The surface this binder covered was built from helices, loops and strands, with aromatic side chains set among charged ones. It belonged to a 4'-phosphopantetheinyl transferase domain-containing protein from Pedobacter, and our sequence may represent just one domain.

Here is the target: MLGNDIVDLDLAKIQSNWRRKNYLDKIFTTEEQLLISSAKRPDEMVWLLWSMKESAYKIYNRKTGIRNFAPKSLNCTIYPNNDQIKGTVSIDNDTYFTKSDIQLQYIHTIAAPIYGKLEKIKVTIYQSPNHPGDYRSTKPGCVSHHGQYLALVY

And here is the starting design, a helical minibinder of 78 residues: RRGELTQEEFDYWSERLAGAAREVDRTGSRAAIRRLRRIAREFLRRLEASSSPEVESFRAYALIDIAMDIIREALARQ

In silico complex, binder last:
Amino acid sequence: MLGNDIVDLDLAKIQSNWRRKNYLDKIFTTEEQLLISSAKRPDEMVWLLWSMKESAYKIYNRKTGIRNFAPKSLNCTIYPNNDQIKGTVSIDNDTYFTKSDIQLQYIHTIAAPIYGKLEKIKVTIYQSPNHPGDYRSTKPGCVSHHGQYLALVY
Amino acid sequence: RRGELTQEEFDYWSERLAGAAREVDRTGSRAAIRRLRRIAREFLRRLEASSSPEVESFRAYALIDIAMDIIREALARQ
């Protein structure tokens, strides 16, 4: 099973005011809030952590059938910076491994239940309007669409 | 409306929520609050009826939860 999430950073600024009262407390753990407050670019860290939680939740929901909006139960860890944005998301007894691509205009995160699978995931990202209308016929393992971006993972 | 939530459906609901939320912020009227609440409930029902969360399910729940906060804040000002 694969998970992914793409965040159009320009659209995210318009759609969500993460500085709204109690937003961080609602979505992020104390440890994650420390990551946000200490980041060089806090907005970027917010959407990185968000995309990690969404990517992992897609796998968790498919695996368990559980539908529960409890973003704080999806505990993110980011590994020390060595040129790669890798992390984990833990929920219950499950751990998912993530890798993130941070670009000027988007963040794309992939997730897998097995670390070795991350390196084998094929990523295709389209920018509107340049994507095939019948992209689901290619049988992607997961799909994410936000703003002008469509991301497929295989 | 059974099966998985499509991206087109997600875009439809998110636009409706955003528009209704702006109207609550602009007017604070009881009619605007009732409309936002109705739209949020309809979106939640559609989301929970889906067979799996292949498209933006977590983001959909977050948008609904944000809408409910907007409603609570507007009602507190009544």
């Amino acid at each position: 099973m694969l998970g992914n999430d793409i965040v159009d950073l320009d659209l995210a600024k318009i759609q969500s005011n993460w500085r709204r009262k109690n937003y961080l407390d609602k979505i992020f753990t104390t440890e994650e809030q420390l990551l946000i407050s200490s980041a060089k670019r806090p907005d970027e860290m917010v959407w990185l952590l968000w995309s990690m939680k969404e990517s992992a939740y897609k796998i968790y929901n498919r695996k368990t059938g559980i539908r529960n909006f409890a973003p704080k139960s999806l505990n993110c860890t980011i590994y020390p910076n060595n040129d790669q944005i890798k992390g984990t998301v833990s929920i219950d007894n499950d751990t998912y491994f993530t890798k993130s691509d941070i670009q000027l205009q988007y963040i794309h995160t992939i997730a897998a239940p097995i670390y070795g699978k991350l390196e084998k995931i094929k990523v295709t990202i389209y920018q509107s309007p340049n994507h095939p209308g019948d992209y689901r016929s290619t049988k992607p393992g997961c799909v994410s669409h936000h703003g002008q971006y469509l991301a497929l993972v295989y | 409306r059974r099966g998985e939530l499509t991206q087109e459906e997600f875009d439809y609901w998110s636009e409706r929520l955003a528009g209704a939320a702006r109207e609550v912020d602009r007017t604070g009227s009881r009619a605007a609050i009732r409309r936002l609440r109705r739209i949020a409930r309809e979106f939640l029902r559609r989301l929970e009826a889906s067979s799996s969360p292949e498209v933006e399910s977590f983001r959909a729940y977050a948008l609904i939860d944000i809408a409910m906060d907007i409603i609570r804040e507007a009602l507190a000002r009544q």

Every structure and outcome you will meet was a prediction, with no affinity measurement behind it. The binder made contact mainly through its third helix and the loop leading into it. Each mutant was made from the best design so far, the incumbent, and its substitutions were carried forward only if it took that place.

We begin with F58L, which was predicted to boost binding and became the incumbent. In the binder's third helix, Phe58 had lain against the target's Trp50, Lys53, Glu54, Tyr57, Phe69, Pro71 and Leu74. Leucine gave up Phe69, Pro71 and Leu74 but kept the rest, including a backbone hydrogen bond to Glu54. The contacts alone did not explain the gain; perhaps leucine fitted more comfortably.

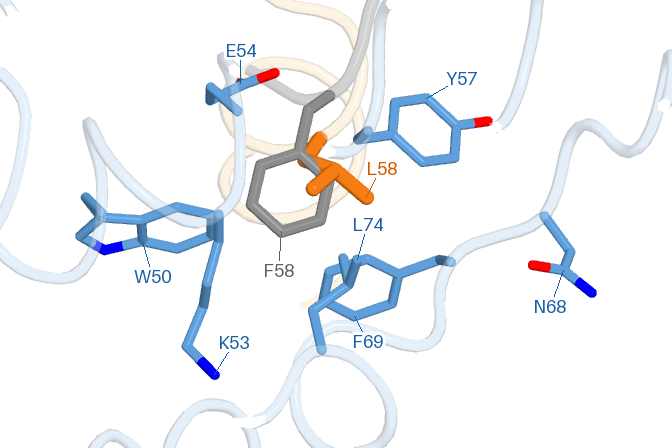
F58L, with the old side chain in gray, the new one in orange, and target residues including Trp50, Tyr57 and Phe69 in blue. In every panel, a dashed line is a polar contact in that particular model; the text follows the consensus of the predictions, so the two can differ.

With D69H, the modelled interaction got much weaker. Asp69, farther along the same helix, had formed a salt bridge with the target's Lys26, and the mutant could not be placed reliably on the target. Losing the negative charge was a plausible cause, though there were no trustworthy new contacts to inspect.

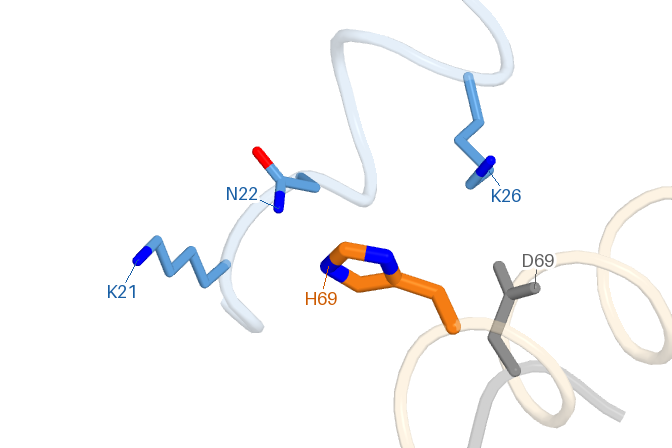
D69H beside the target's Lys21, Asn22 and Lys26.

Q7F with A18V outperformed the incumbent in silico, and both were kept. In the binder's first helix, Gln7 had rested on the target's His145, whereas phenylalanine also reached Tyr135, Val143 and Ser144. Valine settled against the target's Gln15, which alanine had only grazed. Both added nonpolar contact, so either could have supplied the gain.

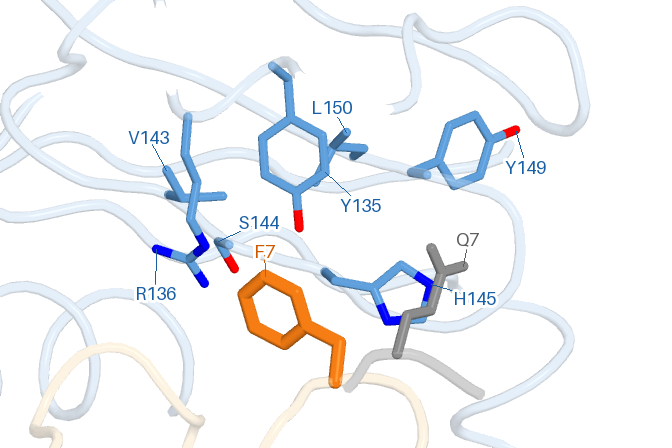
Q7F among the target's Tyr135, Val143, Ser144 and His145.

The pair R59K and D69E was predicted to diminish binding. In the third helix, lysine preserved arginine's salt bridge to the target's Asp5 and added a hydrogen bond to the backbone of its Ile6. Glutamate still paired with the target's Lys26 and also reached Asn22. With both charges conserved, the contacts offered no clear explanation.

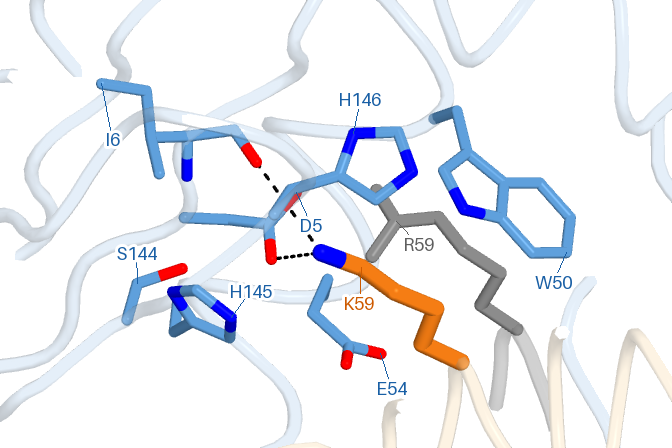
R59K near the target's Asp5, Ile6 and Glu54.

S52D and E54D together made the modelled interaction stronger, giving a new incumbent. In the binder's loop, Ser52 had lacked a regular partner, but aspartate paired with the target's Arg136. The binder's Asp54 retained the bridge to Arg136, added one to Arg62 and hydrogen-bonded to the backbone of Val143. An acidic loop seemed to suit these target arginines.

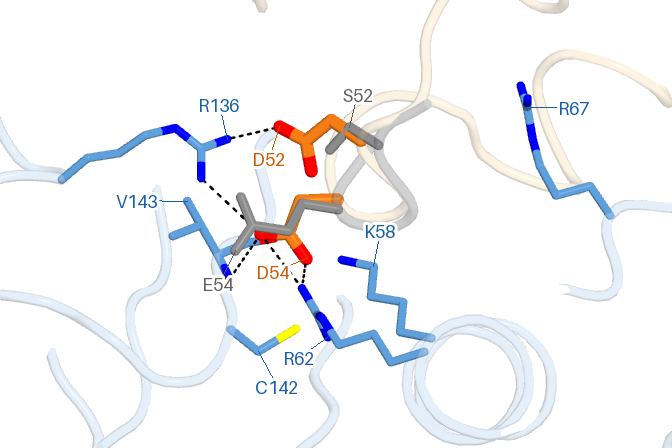
S52D and E54D with the target's Arg62, Arg136 and Val143.

The mutant carrying F7L and A62W underperformed badly in silico. Leucine remained against the target's Tyr135, His145 and Leu150 but lost Val143. On the third helix, tryptophan kept alanine's contacts with the target's Trp50 and Phe69 and extended to Tyr23 and Ile27. The lost ring at position 7, crowding at position 62, or both might have been responsible.

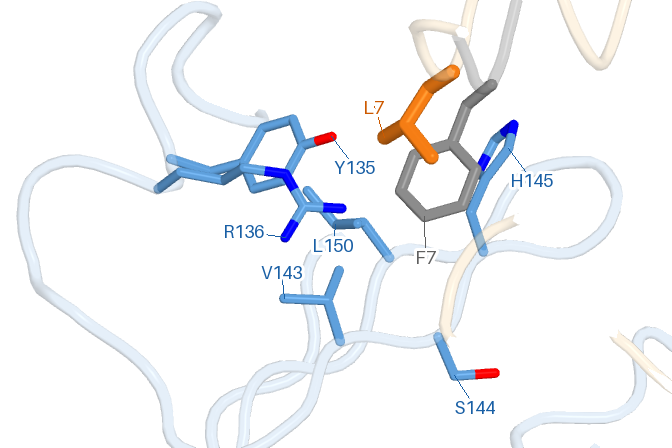
F7L alongside the target's Tyr135, Val143, His145 and Leu150.

Under D54N and I70V, the modelled interaction weakened. The binder's Asp54 had formed salt bridges with the target's Arg62 and Arg136; neutral asparagine lost these, though it hydrogen-bonded to Arg62. Valine, late in the third helix, touched the target's Arg20 as isoleucine had. That made the missing charge the likelier cause, without isolating it.

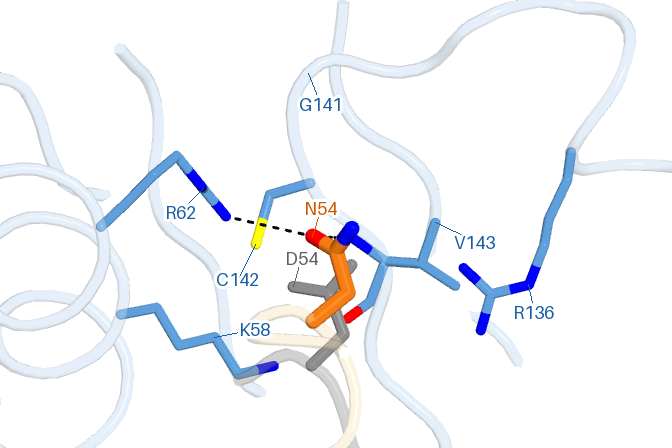
D54N near the target's Lys58, Arg62, Arg136 and Val143.

R59L combined with L63V was predicted to diminish binding. The binder's Arg59 had paired with the target's Asp5 and Glu54, and leucine, while still touching Trp50, could offer those acids no charge. Shortening the binder's Leu63 removed a glancing contact with the target's Gln15 and Ser16. The lost salt bridges may have mattered more.

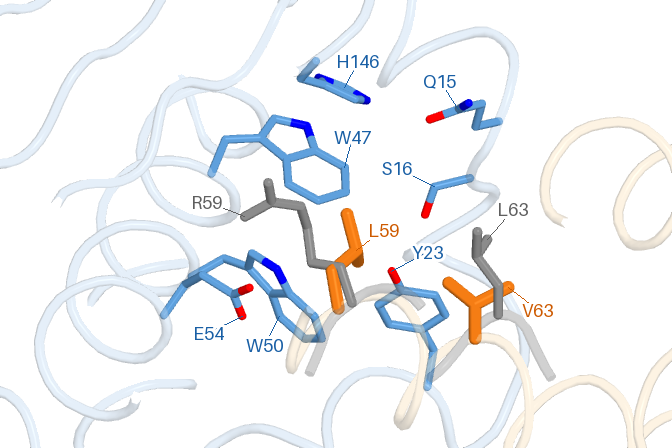
R59L and L63V with the target's Gln15, Ser16, Trp50 and Glu54.

P53S, on its own, underperformed in silico. The loop's proline had rested against the target's Asn61 and Arg62; serine hydrogen-bonded to Arg62 but let go of Asn61. Nearby, the binder's Glu56 lost its bridge to the target's Arg67. Proline restricts the backbone, so it may have held the loop in a useful shape.

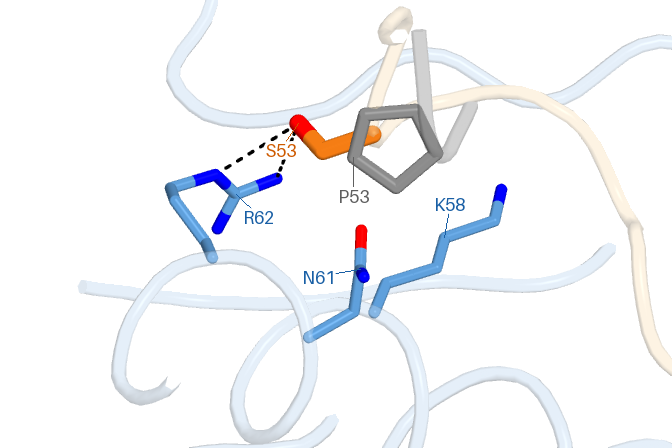
P53S beside the target's Lys58, Asn61 and Arg62.

Next came V18Q with D65W, and the modelled interaction got weaker. Glutamine, like valine, lay against the target's Gln15. On the third helix, tryptophan spread across the target's Asn22, Tyr23, Lys26 and Phe69, but sacrificed aspartate's salt bridge to Lys26. Broader coverage may have been a poor trade for that charge, although V18Q could also have contributed.

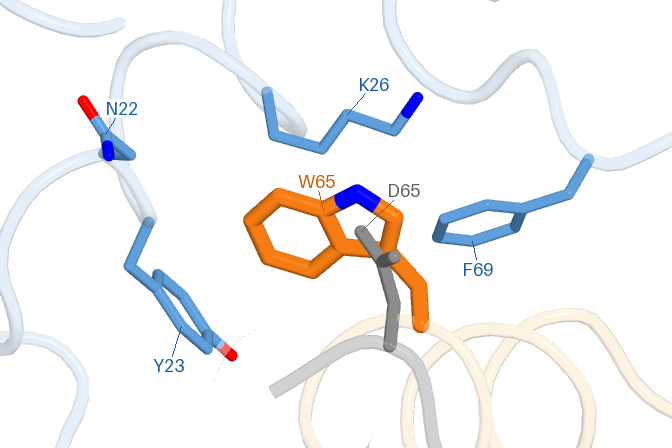
D65W among the target's Asn22, Tyr23, Lys26 and Phe69.

R22H left predicted binding about the same, so the incumbent stayed. Arg22, in the binder's first helix, had donated a hydrogen bond to the backbone of the target's Ile14, while histidine found no lasting partner. That bond apparently contributed little.

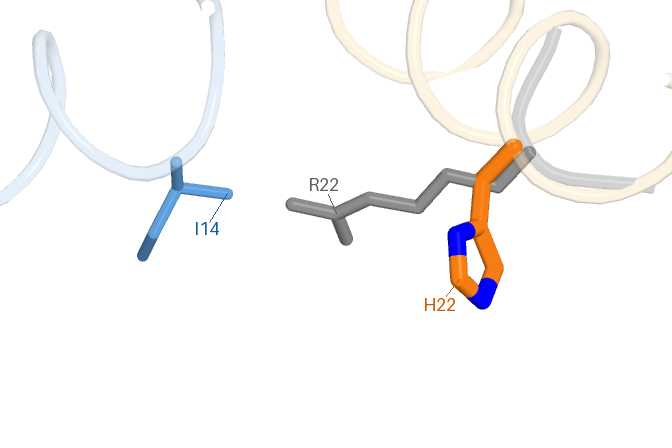
R22H next to the target's Ile14.

D52S together with E56D underperformed the incumbent in silico. Returning to serine removed the loop's bridge from position 52 to the target's Arg136. At position 56, the shorter acid exchanged the target's Arg67 for Lys58 and sat close to its Asp5 and Glu54. Lost attraction and added repulsion were both plausible costs.

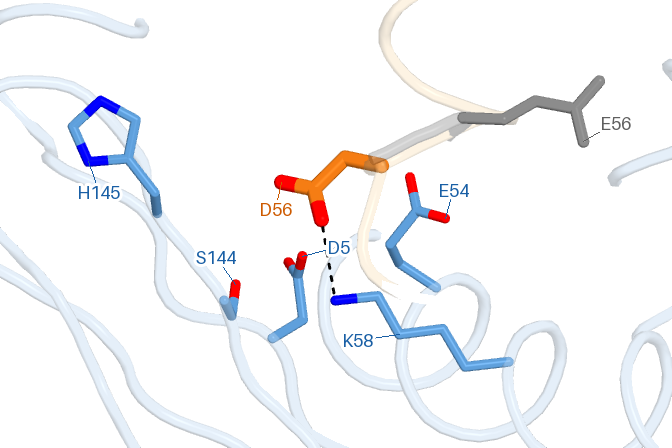
E56D near the target's Asp5, Glu54 and Lys58, with the old binder laid onto the new pose.

V55W with S57K was predicted to diminish binding sharply. The loop's valine had only brushed the target's Arg136, whereas tryptophan pressed against Lys58, Arg62 and Cys142. Lysine, at the start of the third helix, lost serine's faint contact with the target's Glu54. The whole binder shifted, perhaps to accommodate the large ring, and its Asp11 lost a hydrogen bond to the target's His145.

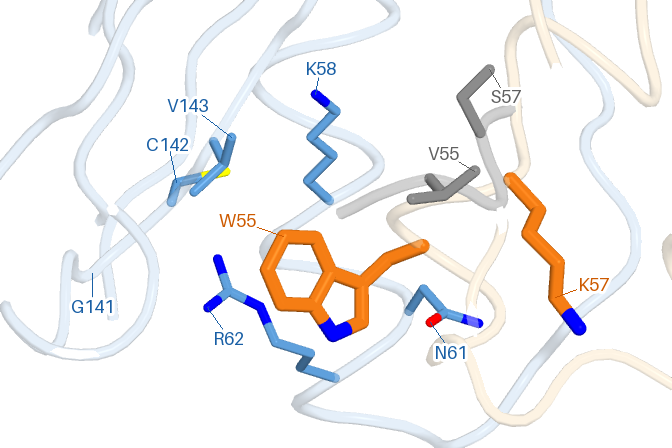
V55W and S57K with the target's Lys58, Arg62 and Cys142, the old binder superimposed on the new pose.

D54E performed on a par with the incumbent in silico and was not retained. Like aspartate, glutamate bridged to the target's Arg62 and Arg136 and bonded to the backbone of Val143. Charge seemed to matter more than length here. Since this mutant simply undid E54D, it also pointed to S52D as the source of that pair's earlier gain.

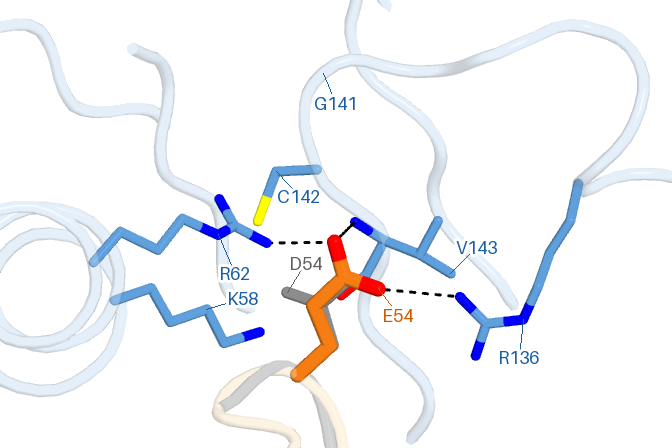
D54E among the target's Arg62, Arg136, Cys142 and Val143.

With D11L and D65V, the modelled interaction became far weaker. In the first helix, leucine gave up aspartate's hydrogen bond to the target's His145 and scarcely reached the target at all. Valine stayed against the target's Lys26 and Phe69, but without the salt bridge. Each substitution removed a polar interaction, and their costs could not be separated.

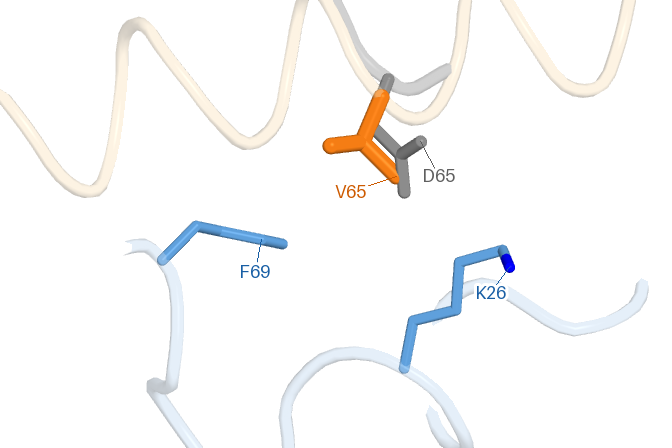
D65V beside the target's Lys26 and Phe69.

L58V plus R59E underperformed by a wide margin in silico. Valine kept leucine's contacts with the target's Trp50 and Tyr57 but traded Phe69 for Pro71. Reversing the charge at position 59 abolished the bridges to the target's Asp5 and Glu54 and set an acid beside the latter. Repulsion was a likely contributor, though the smaller valine may have hurt too.

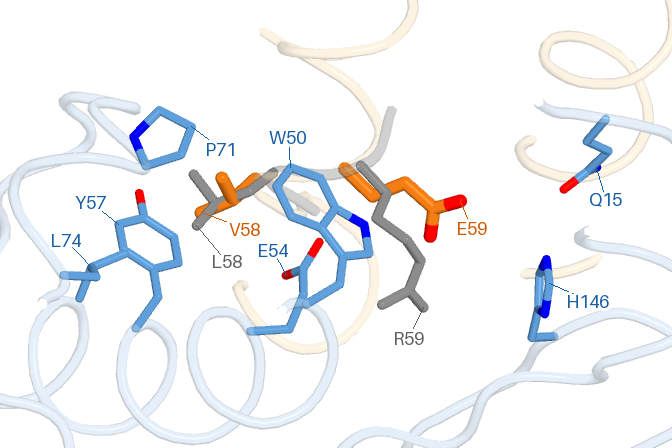
L58V and R59E with the target's Trp50, Glu54, Tyr57 and Pro71.

S50E with D69E made no appreciable difference to predicted binding, and neither was kept. The loop's position 50 bonded to the target's Arg67 through its backbone, which either residue could do. The binder's Glu69 preserved the bridge to the target's Lys26 and added a hydrogen bond to Asn22. This apparent tolerance suggested that R59K had caused the loss when it accompanied D69E.

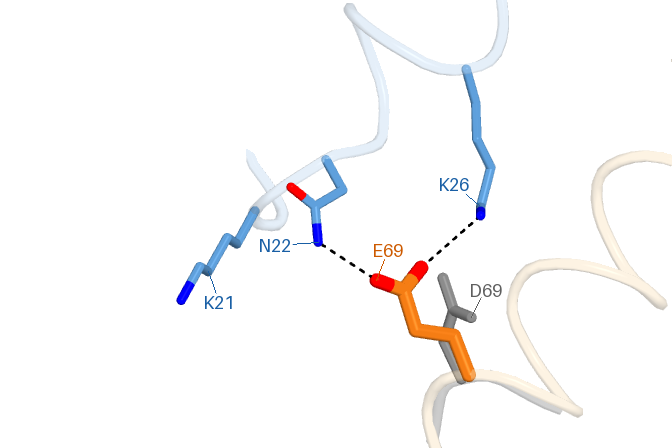
D69E near the target's Lys21, Asn22 and Lys26.

E73P was predicted to diminish binding greatly. Near the end of the third helix, glutamate had formed a salt bridge with the target's Arg20, and proline made no stable contact. Proline also lacks the amide hydrogen that helical bonding requires, so the damage may have involved both charge and shape.

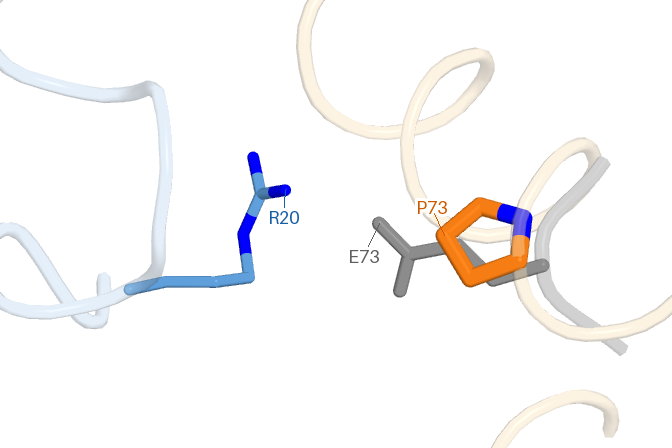
E73P beside the target's Arg20.

S57F with L63F strengthened the modelled interaction and replaced the incumbent. Where serine had hardly met the target, the binder's Phe57 lay against the target's Tyr57 and Arg67 and made a backbone hydrogen bond to its Glu54. The binder's Phe63 rested on the target's Gln15, which leucine had only skimmed. Aromatic rings can pack well against such flat groups, but neither substitution was tested alone.

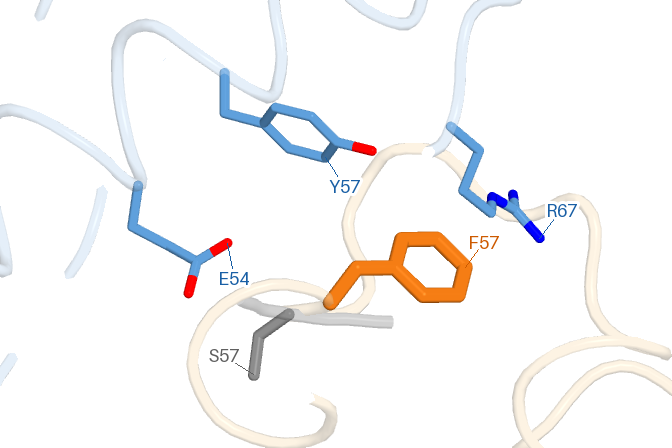
S57F with the target's Glu54, Tyr57 and Arg67.

That mutant was the best design overall, carrying Q7F, A18V, S52D, E54D, S57F, F58L and L63F. It far outperformed the starting design in silico, and its interface was predicted with confidence.

Here is its sequence: RRGELTFEEFDYWSERLVGAAREVDRTGSRAAIRRLRRIAREFLRRLEASSDPDVEFLRAYAFIDIAMDIIREALARQ

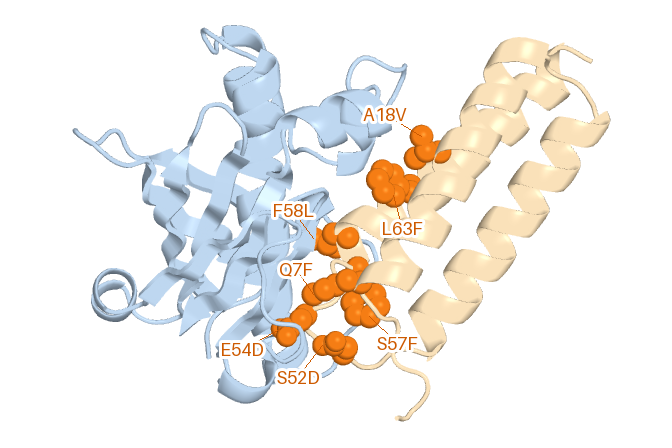
The whole final complex, with the target in pale blue, the binder in pale orange, and side chains that differ from the start as orange spheres.

So what did this target want from a binder? At the core, the predictions favored leucine over phenylalanine at binder position 58, and arginine at 59, facing the target's Asp5 and Glu54. They favored phenylalanines at 57 and 63 as one pair, and phenylalanine at 7 with valine at 18 as another, with alanine retained at 62.

Around that core, they favored acids opposite the target's basic residues: binder positions 52 and 54 toward the Arg136 and Arg62 patch, 65 and 69 toward Lys26, and 73 toward Arg20. Either acid appeared to serve at 54 and 69, and the best design also kept its Asp11, Pro53 and Glu56.

The predictions argued against neutralizing those acids, replacing the binder's Arg59, or putting proline at 73. Mutants with tryptophan at 55, 62 or 65 also lost ground, though each carried a second substitution. Overall, the predictions favored added packing where it left the charge pairing with those target residues in place.